# Shaping a minibinder against a Xenorhabdus bacteriophage protein

The target was a bacteriophage protein from Xenorhabdus.

Target sequence, possibly a single domain: MGKYIVGYDGVDENNLVLVSTQISLDIDVSTLASASDFLTVLENNALIHAKGLYDGDGVTRIANVRIYQL

Starting binder sequence: SVSSLDKLRVGAMIADKLEKNVGVPMEKVIRFILAYANREVESEVEAAEEVLKSLVDSGIITEEQAKKTLEEVKKELN

Predicted complex (target, then binder):
């Protein structure tokens, strides 16, 4: 079980920064089939969180991602 | 310039190929990928080269393994 801090921006379709935030995630890499799955889990959780902060409208992607493993 | 997500995706591609072809646990490679997400690179190929060089310098893979992996990554990026 790994602990990750993900700092990032939630952006619109034109890369306009709508929100800057971070989340902490517990991800057990040993349960994943691939490193691509690891990034999908991380990206999906980050996107959902940012959409929640900005009313879910406008935020379509994440950007400027920084990841720290504890 | 190359976005942080594009760098991470290239890194994940490397990790998956190394686990399949060499047997390196992807958890070891993921740590290197995270360290390189913040680095400025001119292309996805350059991002791959930097991650692979770091893995060679750390003794995790050989230069031959890195060269083969880079060739596979280049094909997939095209």
């Amino acid at each position: 079980m790994g602990k990750y801090i993900v700092g990032y921006d939630g952006v619109d379709e034109n890369n306009l920064v709508l929100v800057s935030t971070q989340i902490s995630l517990d991800i057990d890499v040993s349960t994943l089939a691939s490193a691509s799955d690891f990034l999908t889990v991380l990206e999906n959780n980050a996107l959902i969180h940012a959409k929640g902060l900005y009313d879910g409208d406008g935020v379509t992607r994440i950007a400027n991602v920084r990841i720290y493993q504890l | 310039s190359v976005s942080s997500l594009d760098k991470l995706r290239v890194g994940a591609m490397i990790a998956d190929k190394l686990e399949k072809n060499v047997g390196v646990p992807m958890e070891k490679v993921i740590r290197f990928i995270l360290a390189y997400a913040n680095r400025e690179v001119e292309s996805e190929v350059e991002a791959a080269e930097e991650v692979l060089k770091s893995l060679v310098d750390s003794g995790i893979i050989t230069e031959e393994q890195a060269k083969k992996t880079l060739e596979e990554v280049k094909k997939e990026l095209n």

Every structure and every effect on binding described here came from computation, not from an experiment.

## The binder's second helix

The first step changed I to V at position 30, in the binder's second helix, where isoleucine rested against the target's V29, A35 and F38. The prediction flagged a possible loss of affinity. Valine, one carbon shorter, reached only F38, and the binder's D16 lost its contact with target S34 and its hydrogen bond to the backbone of target S36. The smaller side chain probably left this hydrophobic patch underfilled. The starting sequence remained the working design, the one on which the next mutation was made.

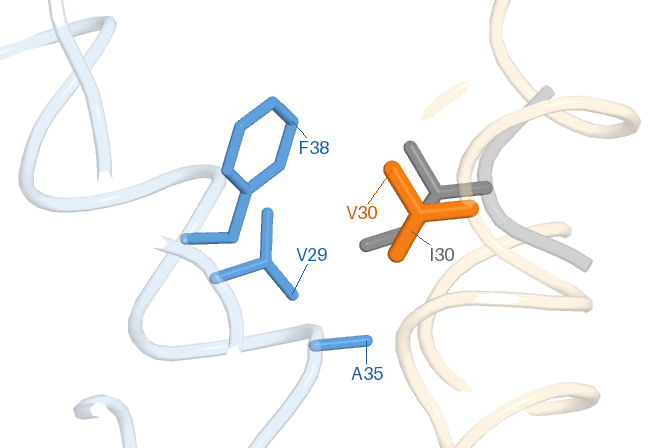
I to V at position 30, with the old side chain in gray, the new one in orange, and target V29, A35 and F38 in blue. Here and below, any dashes link polar atoms that lie close in one sampled model; the text counts only contacts that most of the models share.

The same isoleucine, set against target V29, A35 and F38, was next exchanged for an aromatic ring: I to F at position 30. Owing to this mutation, the modelled complex weakened sharply. Phenylalanine kept V29 and F38 but lost A35. Binder N38 gained a hydrogen bond to the backbone of target I67, while binder D16 lost the same contacts as before and binder R9 lost its salt bridge to target E43. Such scattered changes suggest that the ring nudged the whole binder out of position. Isoleucine stayed.

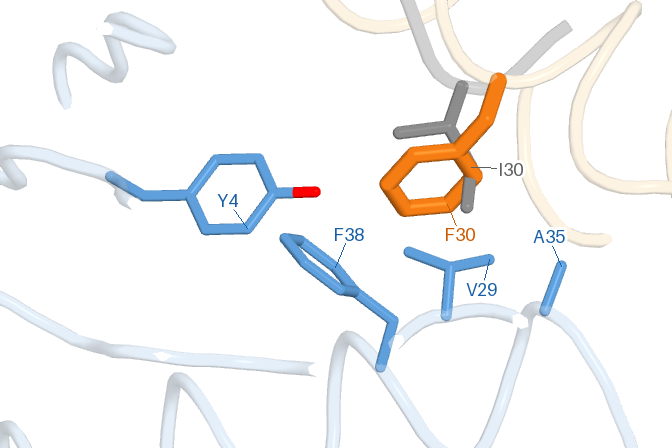
I to F at position 30, beside target Y4, V29, A35 and F38.

## The first helix and positions outside the interface

Changing I to L at position 60 altered a binder loop residue that had no lasting contact with the target. The short version of the prediction: likely no change. Leucine made no lasting contact either, although binder R31 now met target Q69. Swapping similar side chains outside the interface plausibly mattered little, and the mutation was not kept.

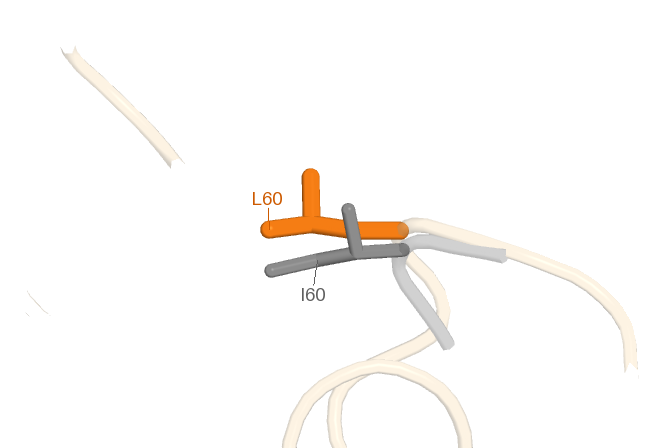
I to L at position 60, with no target residue near enough to draw.

In the binder's first helix came D to R at position 16. Aspartate lay against target S34 and A35, and hydrogen-bonded to the backbone of A35 and S36 as well as the S36 side chain. Carrying arginine, the binder was expected to attach far less firmly. No reliable bound arrangement emerged, so there were no new contacts to interpret. A short carboxylate is well suited to accepting hydrogen bonds from backbone amides at the start of a helix, a job that long, positive arginine presumably could not do. Aspartate was retained.

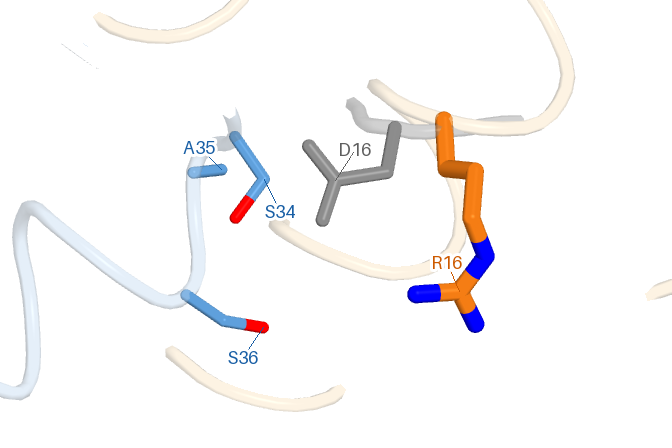
D to R at position 16, beside target S34, A35 and S36.

The mutation R to A at position 9 trimmed the binder arginine that formed a salt bridge with target E43. Following it, the complex showed essentially unchanged predicted binding. Alanine only grazed target L39, and binder D16 lost its hydrogen bond to the backbone of target S36. The salt bridge apparently contributed little overall, as is common when water competes for both charges. The working design kept arginine.

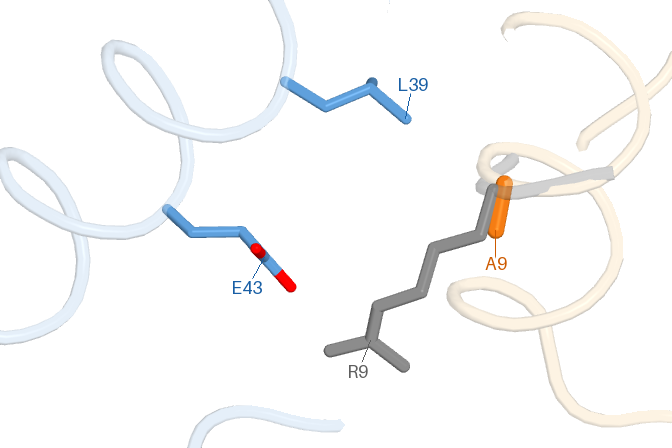
R to A at position 9, near target L39 and E43.

One helical turn away, L to V at position 5 shortened a binder leucine that leaned on target I62 and V65. This was flagged as probably neutral for computed affinity. Valine made only glancing contact with target E43, I62 and V65, so the site seemed to tolerate a smaller aliphatic group and a looser fit. With no clear gain, leucine remained.

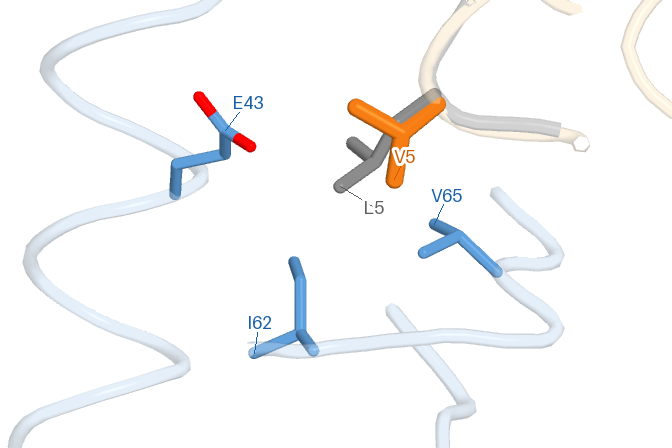
L to V at position 5, near target E43, I62 and V65.

In the binder's third helix, A to F at position 47 replaced an alanine that made no consistent contact with the target. Owing to the change, the modelled complex strengthened. Phenylalanine had no consistent target contact either, and the only addition was between binder L5 and target E43. The ring may have adjusted how the binder's helices sat together, but the contacts did not really explain the result. F47 entered the working design.

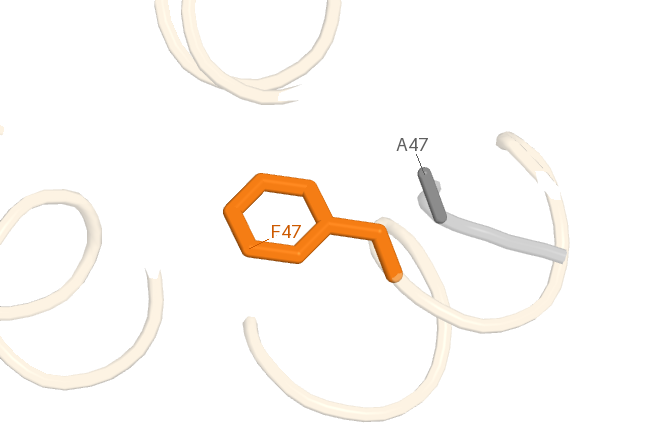
A to F at position 47, with no target residue within drawing range.

Back in the first helix, A to V at position 12 enlarged a small binder residue that faced target A35 and L39. In short, the prediction was for better binding. Valine held both contacts and added target S36, although binder D16 gave up its hydrogen bond to the S36 side chain and binder M26 lost touch with target L32. The extra methyl groups probably filled spare room against the target helix. V12 was carried forward alongside F47.

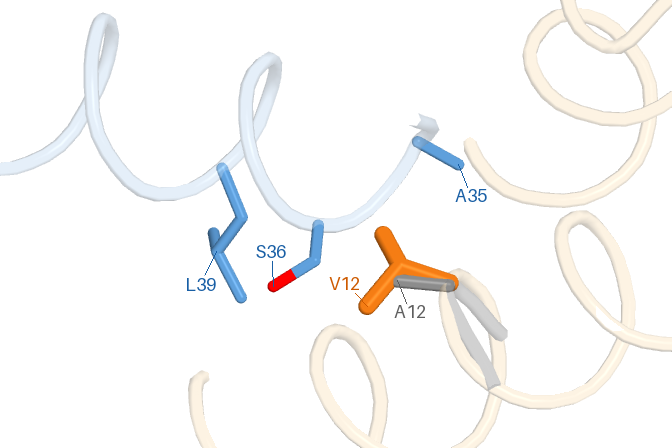
A to V at position 12, facing target A35, S36 and L39.

## Along the target helix and its neighboring strand

The next step was V to F at position 12, where the binder's valine touched target A35, S36 and L39. With phenylalanine there, the binder was predicted to hold on much less firmly. The ring contacted target A35, F38 and L39 but left S36, while binder D16 and M26 recovered the contacts they had just lost. The contacts alone did not account for so large a drop, though a broad, rigid ring may have fitted awkwardly between the helices. Valine stayed.

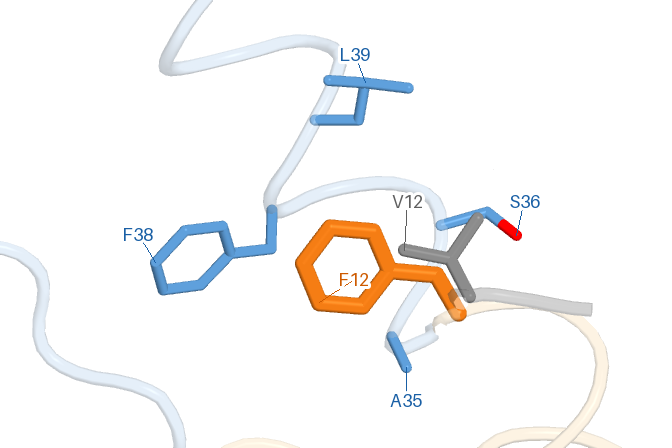
V to F at position 12, facing target A35, S36, F38 and L39.

Then came L to F at position 5, whose leucine by now lay against target E43, I62 and V65. Following this mutation, the complex showed severely impaired binding in the prediction. Phenylalanine touched target L39, E43 and I62 but no longer V65. Binder R9 lost its salt bridge, while binder D16 regained the side chain of target S36 and binder M26 regained target L32. The ring was probably too bulky for leucine's place beside V65, and it was dropped.

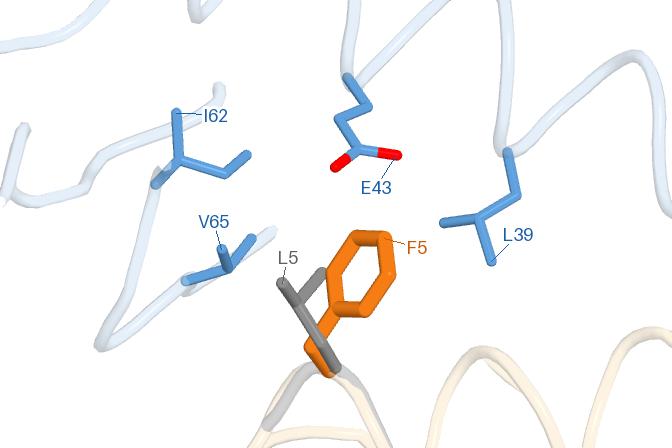
L to F at position 5, among target L39, E43, I62 and V65.

The mutation D to M at position 16 replaced the binder aspartate that touched target A35 and hydrogen-bonded to the backbone of A35 and S36. The calculation flagged a possible large loss of affinity. Methionine merely brushed those two residues, and binder I30 lost contact with A35. Since an uncharged replacement fared badly too, arginine's positive charge was unlikely to be the whole story, and the missing backbone hydrogen bonds offered a likelier common cause. The working design kept D16.

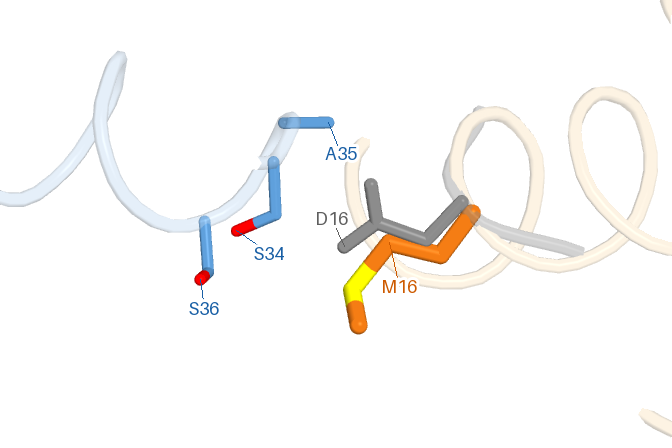
D to M at position 16, beside target S34, A35 and S36.

With I to K at position 30, a charged side chain took the place of the binder isoleucine that covered target V29, A35 and F38. Owing to the lysine, the complex was computed to weaken greatly. The binder could not be placed on the target with any certainty. Burying a charge among nonpolar residues is costly, which probably explained the result, and the mutation was discarded.

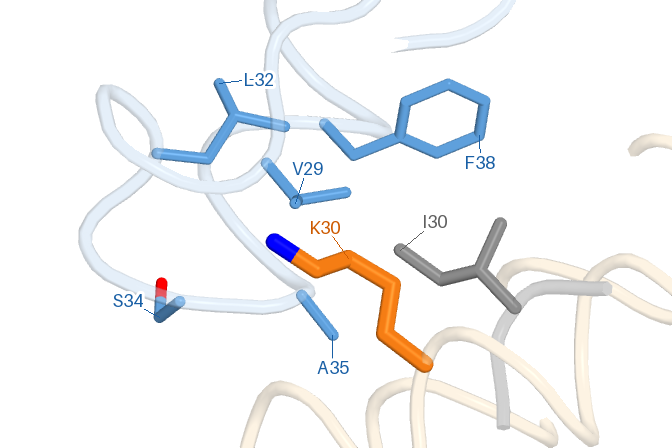
I to K at position 30, near target V29, L32, S34, A35 and F38.

Another step made V to M at position 12, again replacing the valine set against target A35, S36 and L39. The short version: predicted binding was about the same. Methionine touched target A35 and F38. Elsewhere, binder S4 met target N64, binder L8 met target V65 and binder D16 bonded to the side chain of target S36, while binder I30 lost target V29. Flexibility may have let methionine settle where phenylalanine could not, with gains and losses roughly cancelling. Valine was retained.

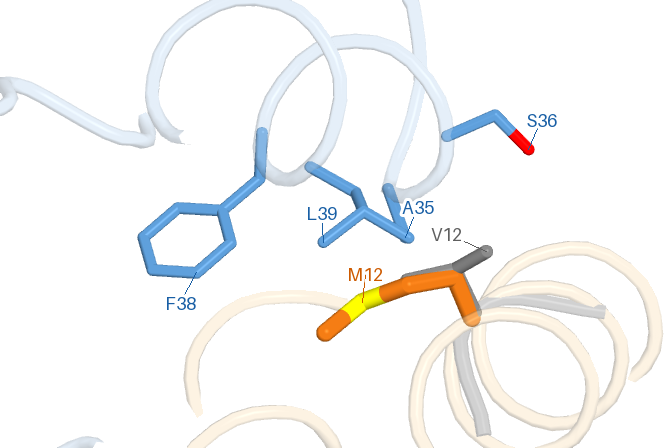
V to M at position 12, facing target A35, S36, F38 and L39.

Changing L to Y at position 5 put a hydroxyl-bearing ring where the binder's leucine met target E43, I62 and V65. Carrying tyrosine, the binder was expected to attach far more loosely. The new residue lay against target L39 and E43 and hydrogen-bonded to E43, but abandoned I62 and V65. Binder R9 lost its salt bridge, while binder D16 bonded to the side chain of target S36 and binder N38 reached target Y68. The added bonds apparently could not make up for a ring that missed the hydrophobic site, so leucine stayed.

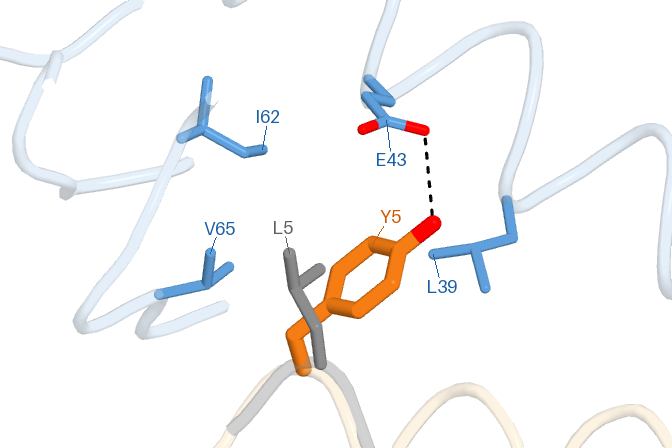
L to Y at position 5, among target L39, E43, I62 and V65.

The mutation L to E at position 5 brought a negative charge to leucine's spot beside target E43, I62 and V65. Following the swap, modelled binding was impaired. Glutamate only skimmed I62, and binder R9 lost its salt bridge, although binder L8 and M26 picked up target V65 and L32, respectively. A carboxylate probably suited neither the nonpolar surface nor the like charge of E43. It was not adopted.

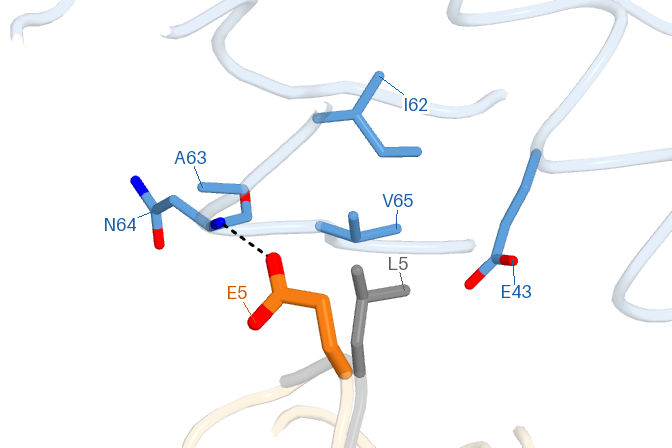
L to E at position 5, near target E43, I62, A63, N64 and V65.

The opposite charge came with L to R at position 5, replacing the same leucine against target E43, I62 and V65. The prediction flagged a possible steep fall in affinity. Arginine lay along E43 and formed a salt bridge with it, while binder R9 lost its own and binder M26 regained target L32. Contact with I62 and V65 disappeared. The binder seemed to have traded one salt bridge for another at the cost of hydrophobic packing, and the working design was left as it was.

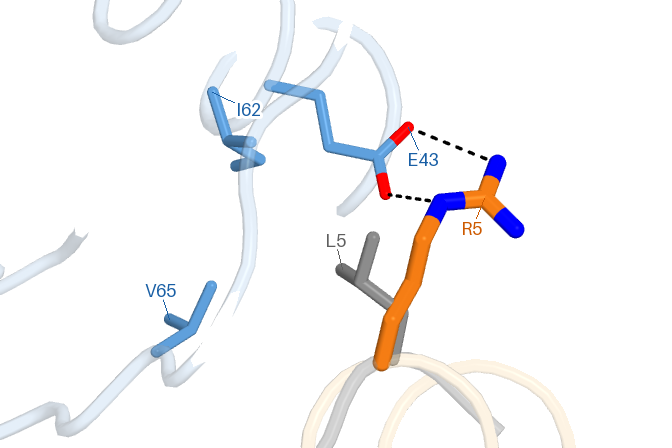
L to R at position 5, near target E43, I62 and V65.

## The second helix against the target's strands

The mutation L to I at position 34 moved the branch point of a binder side chain that rested on target Y4, F38 and I67. Owing to this change, the predicted complex strengthened. Isoleucine preserved those contacts and also reached target Y68 and Q69. Because the two side chains are equal in size and similarly nonpolar, the benefit probably came from a shape that better matched the target strand. I34 joined the working design.

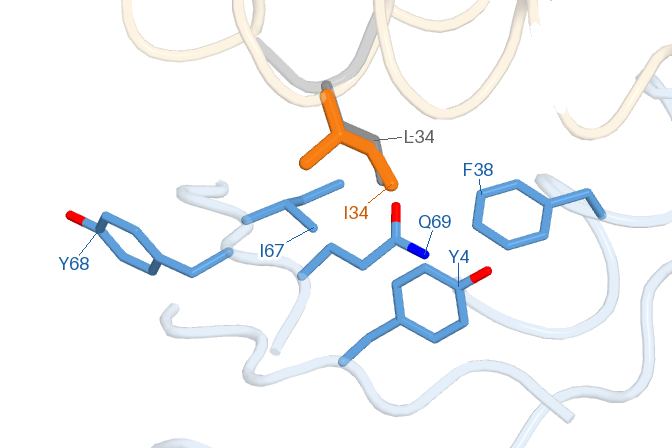
L to I at position 34, against target Y4, F38, I67, Y68 and Q69.

## What this target wants from a binder

The best design overall: SVSSLDKLRVGVMIADKLEKNVGVPMEKVIRFIIAYANREVESEVEFAEEVLKSLVDSGIITEEQAKKTLEEVKKELN

It combined A to V at position 12, L to I at position 34 and A to F at position 47. Its predicted binding was far better than that of the starting sequence, and its interface was modelled with confidence.

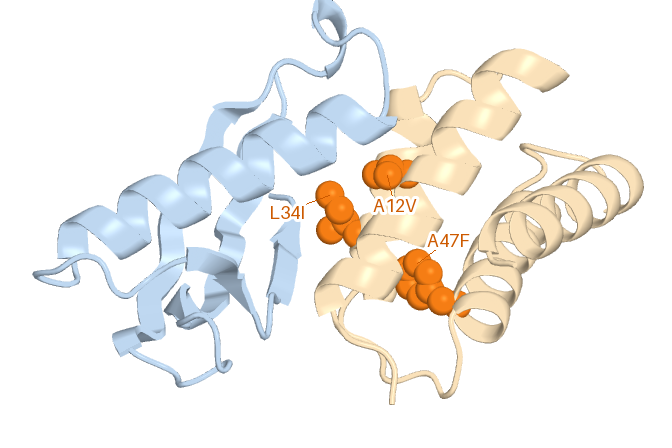
The whole final complex, with the target in pale blue, the binder in pale orange and the side chains changed from the start as orange spheres.

The predictions favored a mostly aliphatic binding face with a polar anchor. That anchor was binder D16, hydrogen-bonded to the backbone of target A35 and S36. Around it, they favored valine at position 12 against the target helix, isoleucine at position 30 across target V29, A35 and F38, and isoleucine at position 34 against the target's strands. Position 5 did best with leucine or valine near target I62 and V65. Binder S4, L8, M26 and N38 also lined the interface but were never varied, and phenylalanine at position 47 helped for reasons that remained unclear.

The predictions argued against aromatic rings at positions 5, 12 and 30, charges at positions 5 and 30, shortening binder I30, and replacing binder D16. They gave little reward for pairing with target E43, since removing a salt bridge there made little difference and new bonds to it did not rescue a poor fit. What they favored most consistently was a closely matched hydrophobic shape, with the hydrogen bonds to the target's backbone left in place.